Researcher: The target is ureidoglycolate lyase from Oceanospirillales. Its sequence is: MQRVLVPQPITAEAFAPYGELVGARGELLMINGGTTKRYHRQVVTETGPEELSGKAIISLFRAQARTLPMKIEMLERHPLGSQAFLPADPSPYLVLVATGDDQPDMNSLALFLVAGEGVNYRAGCWHYPLLSLNPAGEERDFWVVDRSGKGHNCDEFFFPDDWDISITLPTDSMGPEA
The starting minibinder, 65 residues long, is: MKGVKISRTAYQFALLAVHTYKLTGSLRTFRALVKLAERYAKKDAKKGKGTDVTLKEELERLMRR

A model of the two together, with the target as the first chain:
Amino acid sequence: MQRVLVPQPITAEAFAPYGELVGARGELLMINGGTTKRYHRQVVTETGPEELSGKAIISLFRAQARTLPMKIEMLERHPLGSQAFLPADPSPYLVLVATGDDQPDMNSLALFLVAGEGVNYRAGCWHYPLLSLNPAGEERDFWVVDRSGKGHNCDEFFFPDDWDISITLPTDSMGPEA
Amino acid sequence: MKGVKISRTAYQFALLAVHTYKLTGSLRTFRALVKLAERYAKKDAKKGKGTDVTLKEELERLMRR
């Protein structure tokens, strides 16, 4: 299999098979005497079966920048819980996601550009680890809400060695040198 | 705002900014990508990378196409 993906802008409609956007969206409530806008209940955290004692936890992920183009060799999923990424700043980042049961459905593989919003992966969503686009050597923070508890909560699917899956920024034959 | 000389990476983010704007009309996404292009252009200029064309000039050209 050979595939080169270029980022497409995320929308709630296009992302719906994988999860939800998190931001100034959804039901708006005026609270605290009208001084606060509450964008209510965008995501309900998934923590898996009660007997496995799952709890929603908050962590800080401090990511190194990734340089494109980049080969993609695997996807992972968390079958027992959702995972929300809430960027600490509005800079753009990428999400690479797929649907599928026991393995990723490669026909659903999608690369999204996200700016100014968070994302939530629903439990079992196949995804690539965090893709920060800041210049090399710069770190970037995401607040993460995911599950801690009993049971296996990380499946990995490594692509066959003869696959060539990559992500890249757009190119143009009419670039600066033209 | 400033006329920062464009590099190859900054150009690619400018392409992405214009493309996503033409698809979605999202000024928020466009501004975020332009800001990122500017950060790359400034960093690349400090390394002696870049062209005689500014990011502003190239964004204007791409928007007209």
Whatever we say about binding rests on a computed score for a predicted interface, and the structures are computed too, so nothing here is measured. The starting design is the first parent sequence. What does T20M/L33R do, with one swap on helix 1 and the other on helix 2?

Modeller: That design is much less likely to bind, by the model, so the parent sequence stays. In the parent, T20 rests on the target's P9, and L33 sits against P92 and L113. The variant has no reliable predicted placement, so its new contacts can't be read. A likely problem is R33, which brings a charge to a spot where leucine met greasy residues, but the two swaps aren't separated.

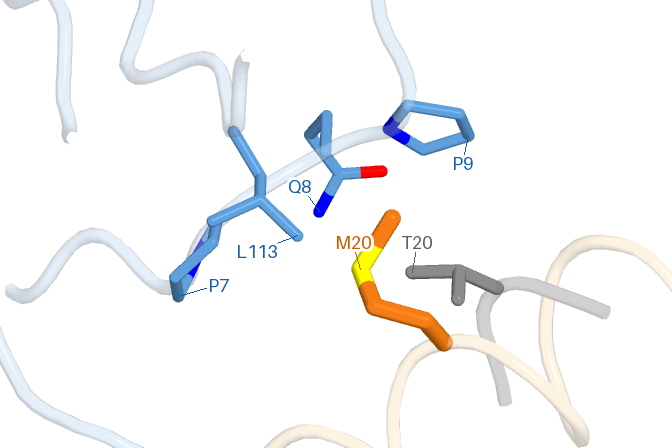
T20M near target residues P7, Q8, P9 and L113, with the old side chain gray, the new one orange and the target blue. Each close-up shows one of several predicted models, with close polar atoms joined by dashes; the text counts only contacts that most of the models share.

Researcher: Next is a single swap on helix 2, Y40H.

Modeller: By the model, this one is more likely to bind, and it becomes the parent sequence. Y40 hydrogen-bonds through its side chain to the backbone of the target's L133 and N134, and it packs against N134 and P135. H40 keeps the bond to L133's backbone and the contact with P135, but gives up N134. Perhaps a smaller polar ring simply suits this spot better; the contact list alone, which gets shorter, doesn't show why.

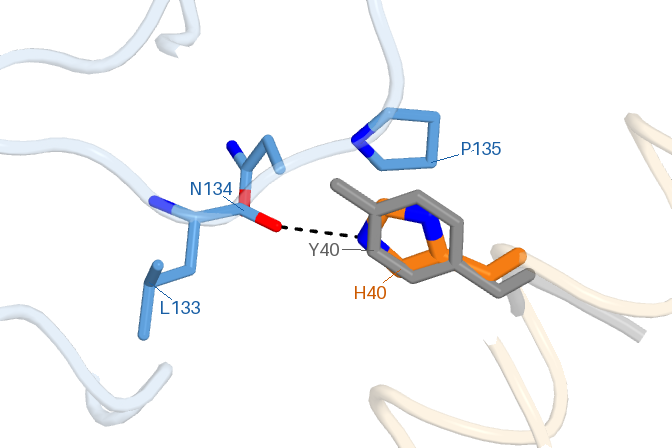
Y40H near target residues L133, N134 and P135.

Researcher: With H40 in place, what about Q12F/F13K/L16I on helix 1 together with L36F on helix 2?

Modeller: The model rates it much less likely to bind, and the parent sequence is kept. Before the swaps, Q12 packs on the target's L169 and hydrogen-bonds to the backbone of P170. F13 lies against L133 and L169, L16 against L113 and P170, and L36 against P92 and L133. None of the replacements can be placed dependably. K13 is the plainest suspect, since it puts a charge where an aromatic ring met two leucines, though four swaps at once leave the blame shared.

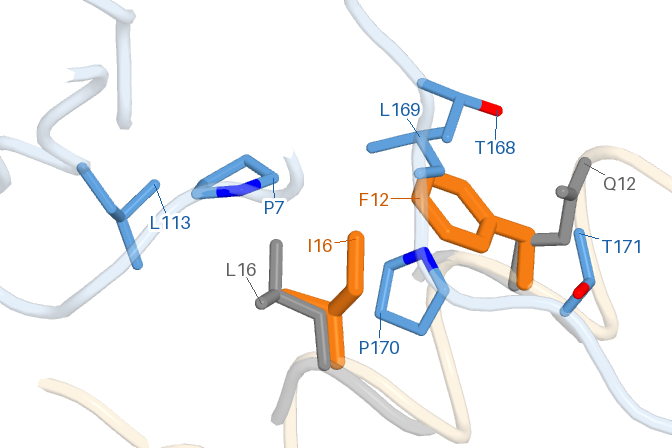
Q12F and L16I laid onto the earlier design's pose, near target residues P7, L113, T168, L169, P170 and T171.

Researcher: And F13L/L15A/L23W on helix 1, with R39F on helix 2?

Modeller: Binding is again much less likely, by the model, so nothing carries forward. L15 normally covers the target's P170, T171 and D172, while L23 touches P9. R39 packs on P135, hydrogen-bonds to N134 and forms a salt bridge with E138. With no trustworthy pose for the variant, we can only infer: L13 and A15 both offer less surface than the side chains they replace, which may weaken the grip of helix 1. No single swap can be singled out.

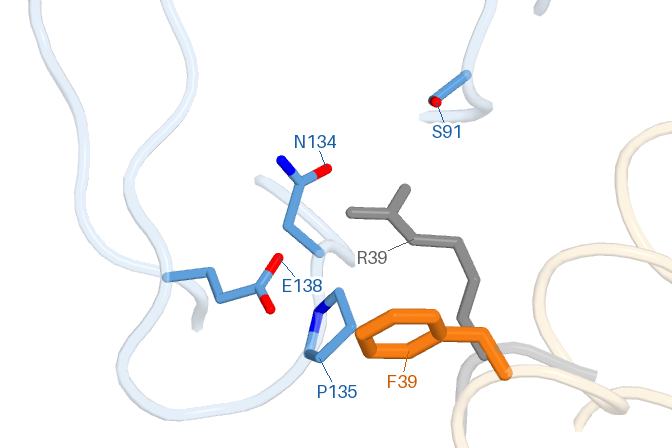
R39F near target residues S91, N134, P135 and E138.

Researcher: Then L16D/A32S, one swap on each of the first two helices.

Modeller: This design is much less likely to bind, by the model, and the parent sequence stands. L16 sits between the target's L113 and P170, and A32 lies against P92. The model offers no firm position for either new residue. D16 would place a negative charge against nonpolar surface, which probably hurts more than the small change from alanine to serine, but the pair was only tried together.

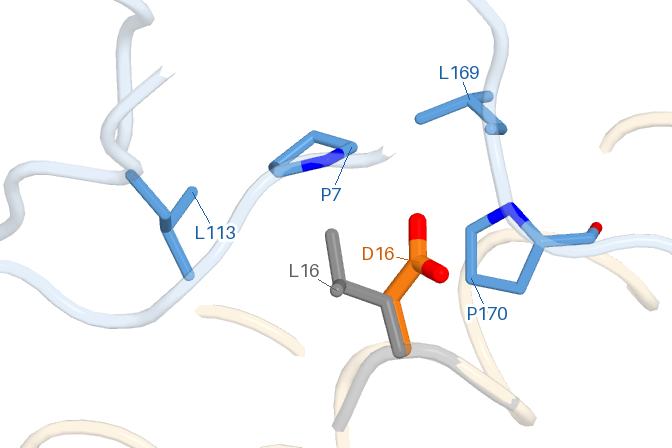
L16D laid onto the earlier design's pose, near target residues P7, L113, L169 and P170.

Researcher: What happens with L23R on helix 1 and K43A on helix 2?

Modeller: There's no real change in how likely it is to bind, by the model, and the parent sequence is retained. L23 packs on the target's P9, whereas R23 only grazes Q8 and P9. K43 packs on P135, hydrogen-bonds to the backbone of A136 and pairs with the oppositely charged E138; A43 keeps only P135. Those polar contacts may contribute little, perhaps because they lie in reach of water.

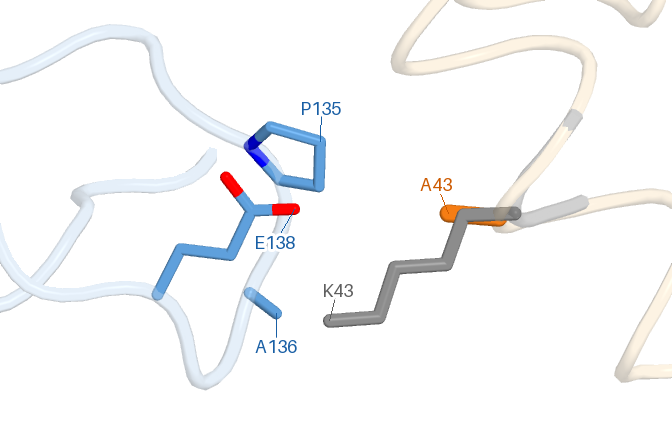
K43A near target residues P135, A136 and E138.

Researcher: Does K43A behave the same way alone?

Modeller: It does: the design is about as likely to bind as before, by the model, and the parent sequence doesn't change. The contacts shift as they did in the pair, with P135 kept and the links to the target's A136 and E138 gone. With only one swap, the reading is cleaner. The lysine's charge seems dispensable here.

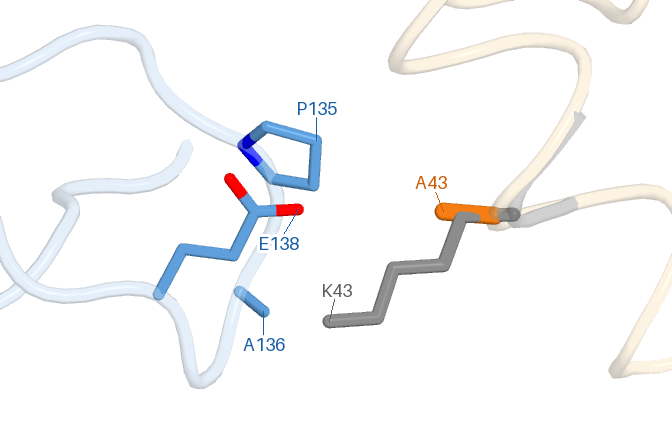
K43A as a single swap, near target residues P135, A136 and E138.

Researcher: Now a broader set, Y11S/T20V on helix 1 and R39V/K43Y on helix 2.

Modeller: The model sees it as neither more nor less likely to bind, so the parent sequence remains. S11 loses the contact Y11 had with the target's D172, and V20 still rests on P9. V39 keeps P135 but drops the links to N134 and E138. Y43 holds on to P135 and the backbone of A136, without the salt bridge to E138. Elsewhere, the binder's R61 gains a salt bridge with D172, which may offset some of the losses.

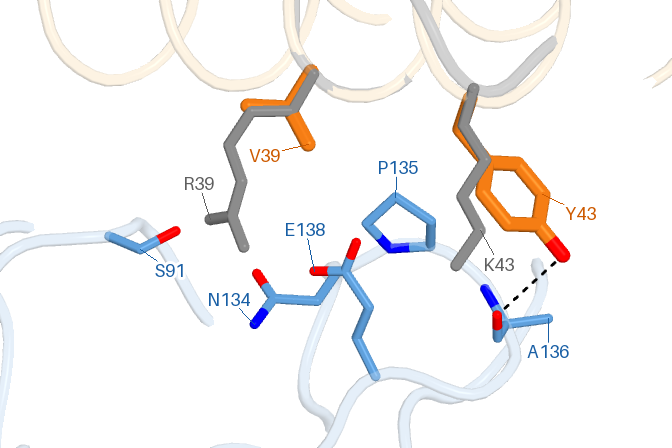
K43Y and R39V near target residues S91, N134, P135, A136 and E138.

Researcher: How about R8I/F13M/L15A on helix 1, plus L36Y on helix 2?

Modeller: It comes out much less likely to bind, by the model, and isn't adopted. R8 has no lasting contact with the target in the parent, but the other three do: F13 with L133 and L169, L15 with P170, T171 and D172, and L36 with P92 and L133. The variant's side chains have no dependable placement. Losing the aromatic ring at 13 and most of the side chain at 15 could plausibly loosen the interface, though the set can't be split.

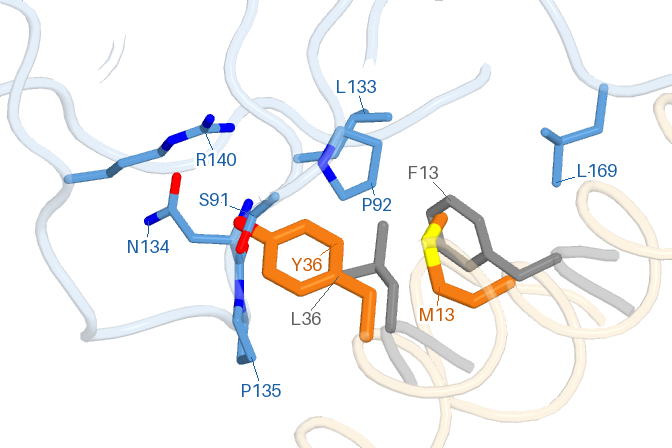
L36Y and F13M near target residues S91, P92, L133, N134, P135, R140 and L169.

Researcher: And L36W/H40F, both on helix 2?

Modeller: Much less likely to bind, by the model, so the parent sequence holds. Here the new contacts are visible. W36 reaches more of the target, adding S91 and N134 to P92 and L133. F40 still packs on P135 but can't replace H40's hydrogen bond to the backbone of L133. Contacts also vanish elsewhere: A32 with P92, R39 with N134, and R65 with D172. The bulk of tryptophan may push the neighbouring contacts out of place.

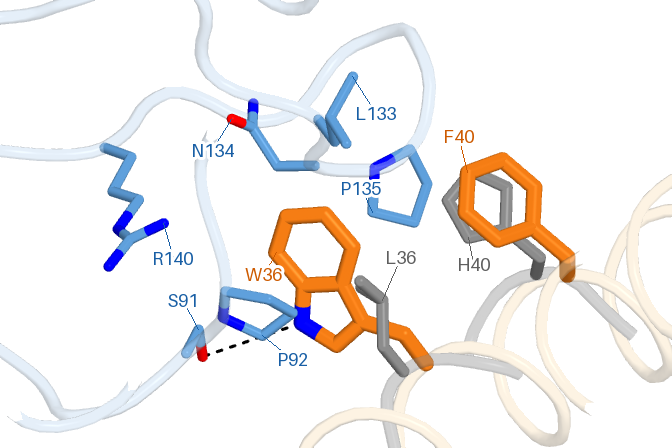
L36W and H40F near target residues S91, P92, L133, N134, P135 and R140.

Researcher: Next, I6A in the leading loop, T20A/L23E on helix 1 and K43A on helix 2.

Modeller: This design is more likely to bind, by the model, and all four swaps enter the parent sequence. Position 6 touches nothing on the target before or after. A20 and E23 both still pack on P9, and A43 keeps P135 while losing the links to A136 and E138. Nothing in these contacts accounts for the gain. K43A made no difference alone, so it doesn't explain the result by itself.

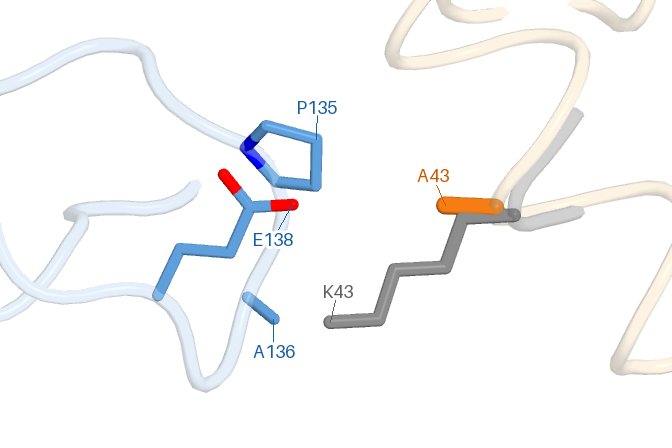
K43A, as part of the four-swap design, near target residues P135, A136 and E138.

Researcher: On that new parent, what does T9E do near the start of helix 1?

Modeller: It makes the design less likely to bind, by the model, and it's left out. Neither T9 nor E9 has a steady contact with the target. The difference shows up next door, where the binder's R8 loses its hydrogen bond to the backbone of P176 and its packing on E177 and A178. The new negative charge may draw the positive R8 away from the target.

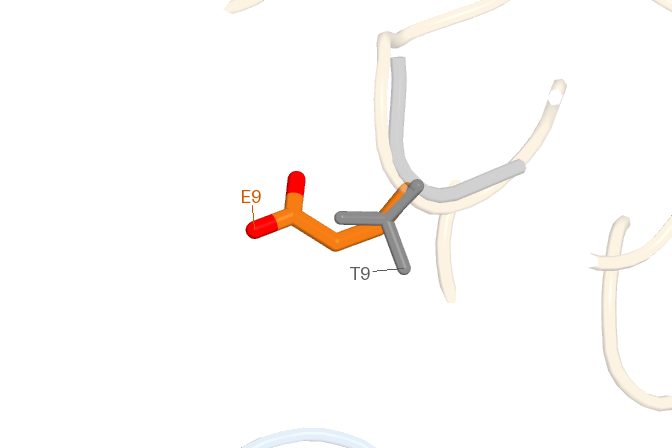
T9E, with no target residue close enough to be drawn.

Researcher: V4I, in the leading loop?

Modeller: The likelihood of binding hardly moves, by the model, so the parent sequence stays. Both side chains lie clear of the target, and they're similar in size and greasiness, which fits the flat result.

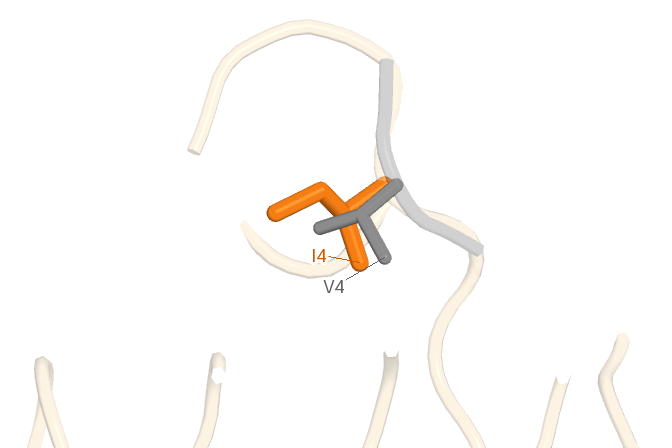
V4I, with no target residue close enough to be drawn.

Researcher: What about L33V on helix 2 with G50S in a loop?

Modeller: That pair is more likely to bind, by the model, and becomes the parent sequence. V33 keeps both of L33's contacts, with the target's P92 and L113, using a smaller nonpolar side chain. S50, like G50, touches nothing there. R8's hydrogen bond to the backbone of P176 is lost, so the contacts don't explain the improvement, and the two swaps can't be told apart.

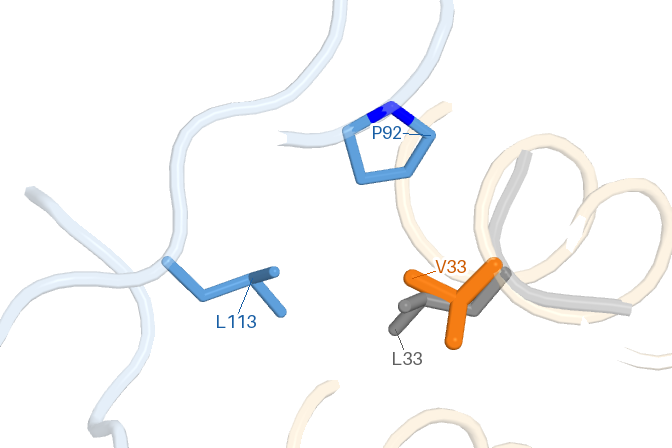
L33V near target residues P92 and L113.

Researcher: F13Y/T24H, both on helix 1?

Modeller: It's less likely to bind, by the model, and the parent sequence is unchanged. Y13 still packs on the target's L133 and L169, and H24 still packs on P9. The losses fall elsewhere: R8 leaves A178, Q12 loses its hydrogen bond to the backbone of P170, and E23 leaves P9. Tyrosine's added hydroxyl may sit poorly between two leucines, but T24H could be just as responsible.

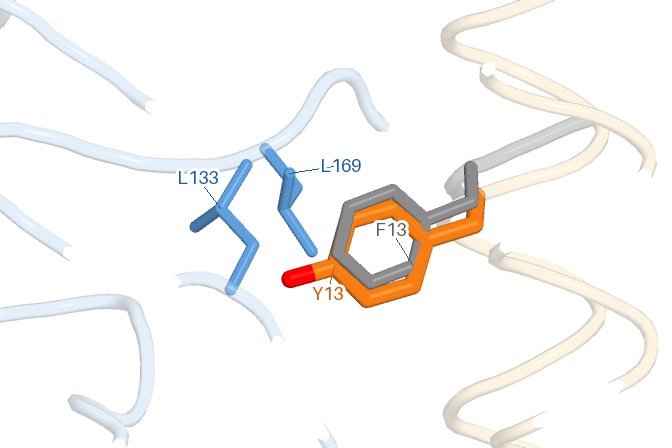
F13Y near target residues L133 and L169.

Researcher: R39T alone, on helix 2?

Modeller: By the model, the design is about as likely to bind with it as without it, and R39 is kept. T39 still packs on the target's P135, while the salt bridge with E138 disappears. That charge pair seems to add little, much as at position 43.

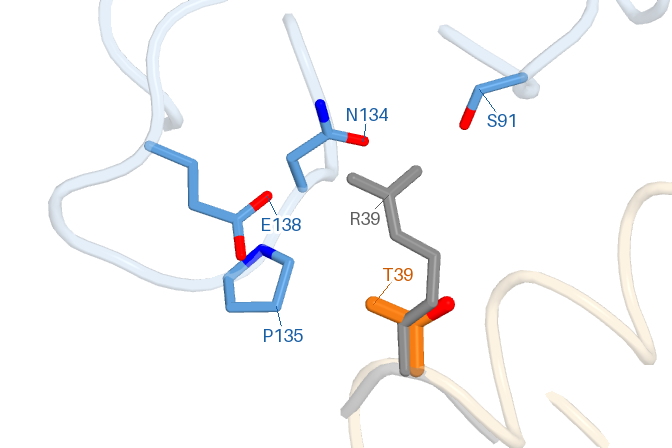
R39T near target residues S91, N134, P135 and E138.

Researcher: And A20Y on helix 1 with H40L on helix 2?

Modeller: Much less likely to bind, by the model, so the parent sequence stays. Y20 actually gains contacts, with hydrogen bonds to the backbone of the target's P7 and Q8 and packing on Q8, P9 and L113. L40 keeps P135 but loses the bond to L133's backbone. Meanwhile L16 and V33 both come off L113, and A43 comes off P135. The large tyrosine may be crowding L16 and V33 away from L113, though H40L could share the blame.

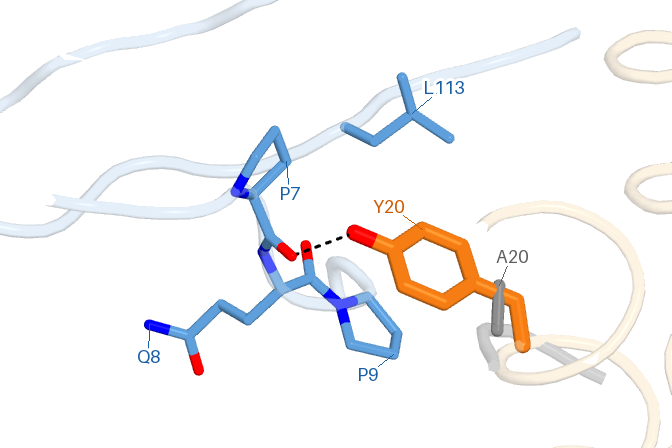
A20Y near target residues P7, Q8, P9 and L113.

Researcher: Which sequence stands as the best overall?

Modeller: It's the parent after L33V/G50S, which carries Y40H, I6A, T20A, L23E, K43A, L33V and G50S. By the model, it's far more likely to bind than the starting design: MKGVKASRTAYQFALLAVHAYKETGSLRTFRAVVKLAERHAKADAKKGKSTDVTLKEELERLMRR

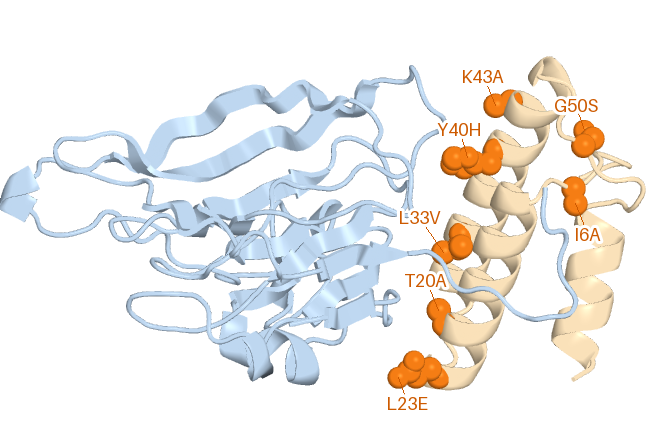
The whole complex, target pale blue and binder pale orange, with the side chains that differ from the start as orange spheres.

Researcher: So what does this target want from a binder?

Modeller: The predictions favor a greasy core along helices 1 and 2. F13 meets L133 and L169, L15 covers P170 to D172, L16 bridges L113 and P170, and L36 lies on P92 and L133. Every design that altered one of these is less likely to bind, by the model, usually by a wide margin. All those swaps came in groups, so the case for each position is suggestive, not proven.

Position 33 also wants a nonpolar side chain of modest size: valine sits in a favored pair, arginine in a disfavored one. Position 40 has the clearest evidence, because Y40H helped alone. Histidine bonds to L133's backbone and packs on P135, while the designs with phenylalanine or leucine there lose that bond and fare much worse, each alongside another swap.

Near P9, position 20 seems to prefer something small. Alanine, threonine and valine all appear in designs that hold up, while methionine and tyrosine appear only in poor ones. Position 23 is looser, since arginine costs nothing noticeable and glutamate belongs to a favored set.

At the edge by P135 and E138, positions 39 and 43 tolerate change. R39T and K43A each lose a salt bridge with no real cost, so charge pairs there look optional, although R39F sits in a poor group.

The things to avoid are charge in the greasy core, oversized side chains at 20 and 36, and an acid at position 9, which touches nothing yet still lowers predicted binding. More contacts aren't a reliable guide either: both W36 and Y20 gain them in designs the model marks down heavily.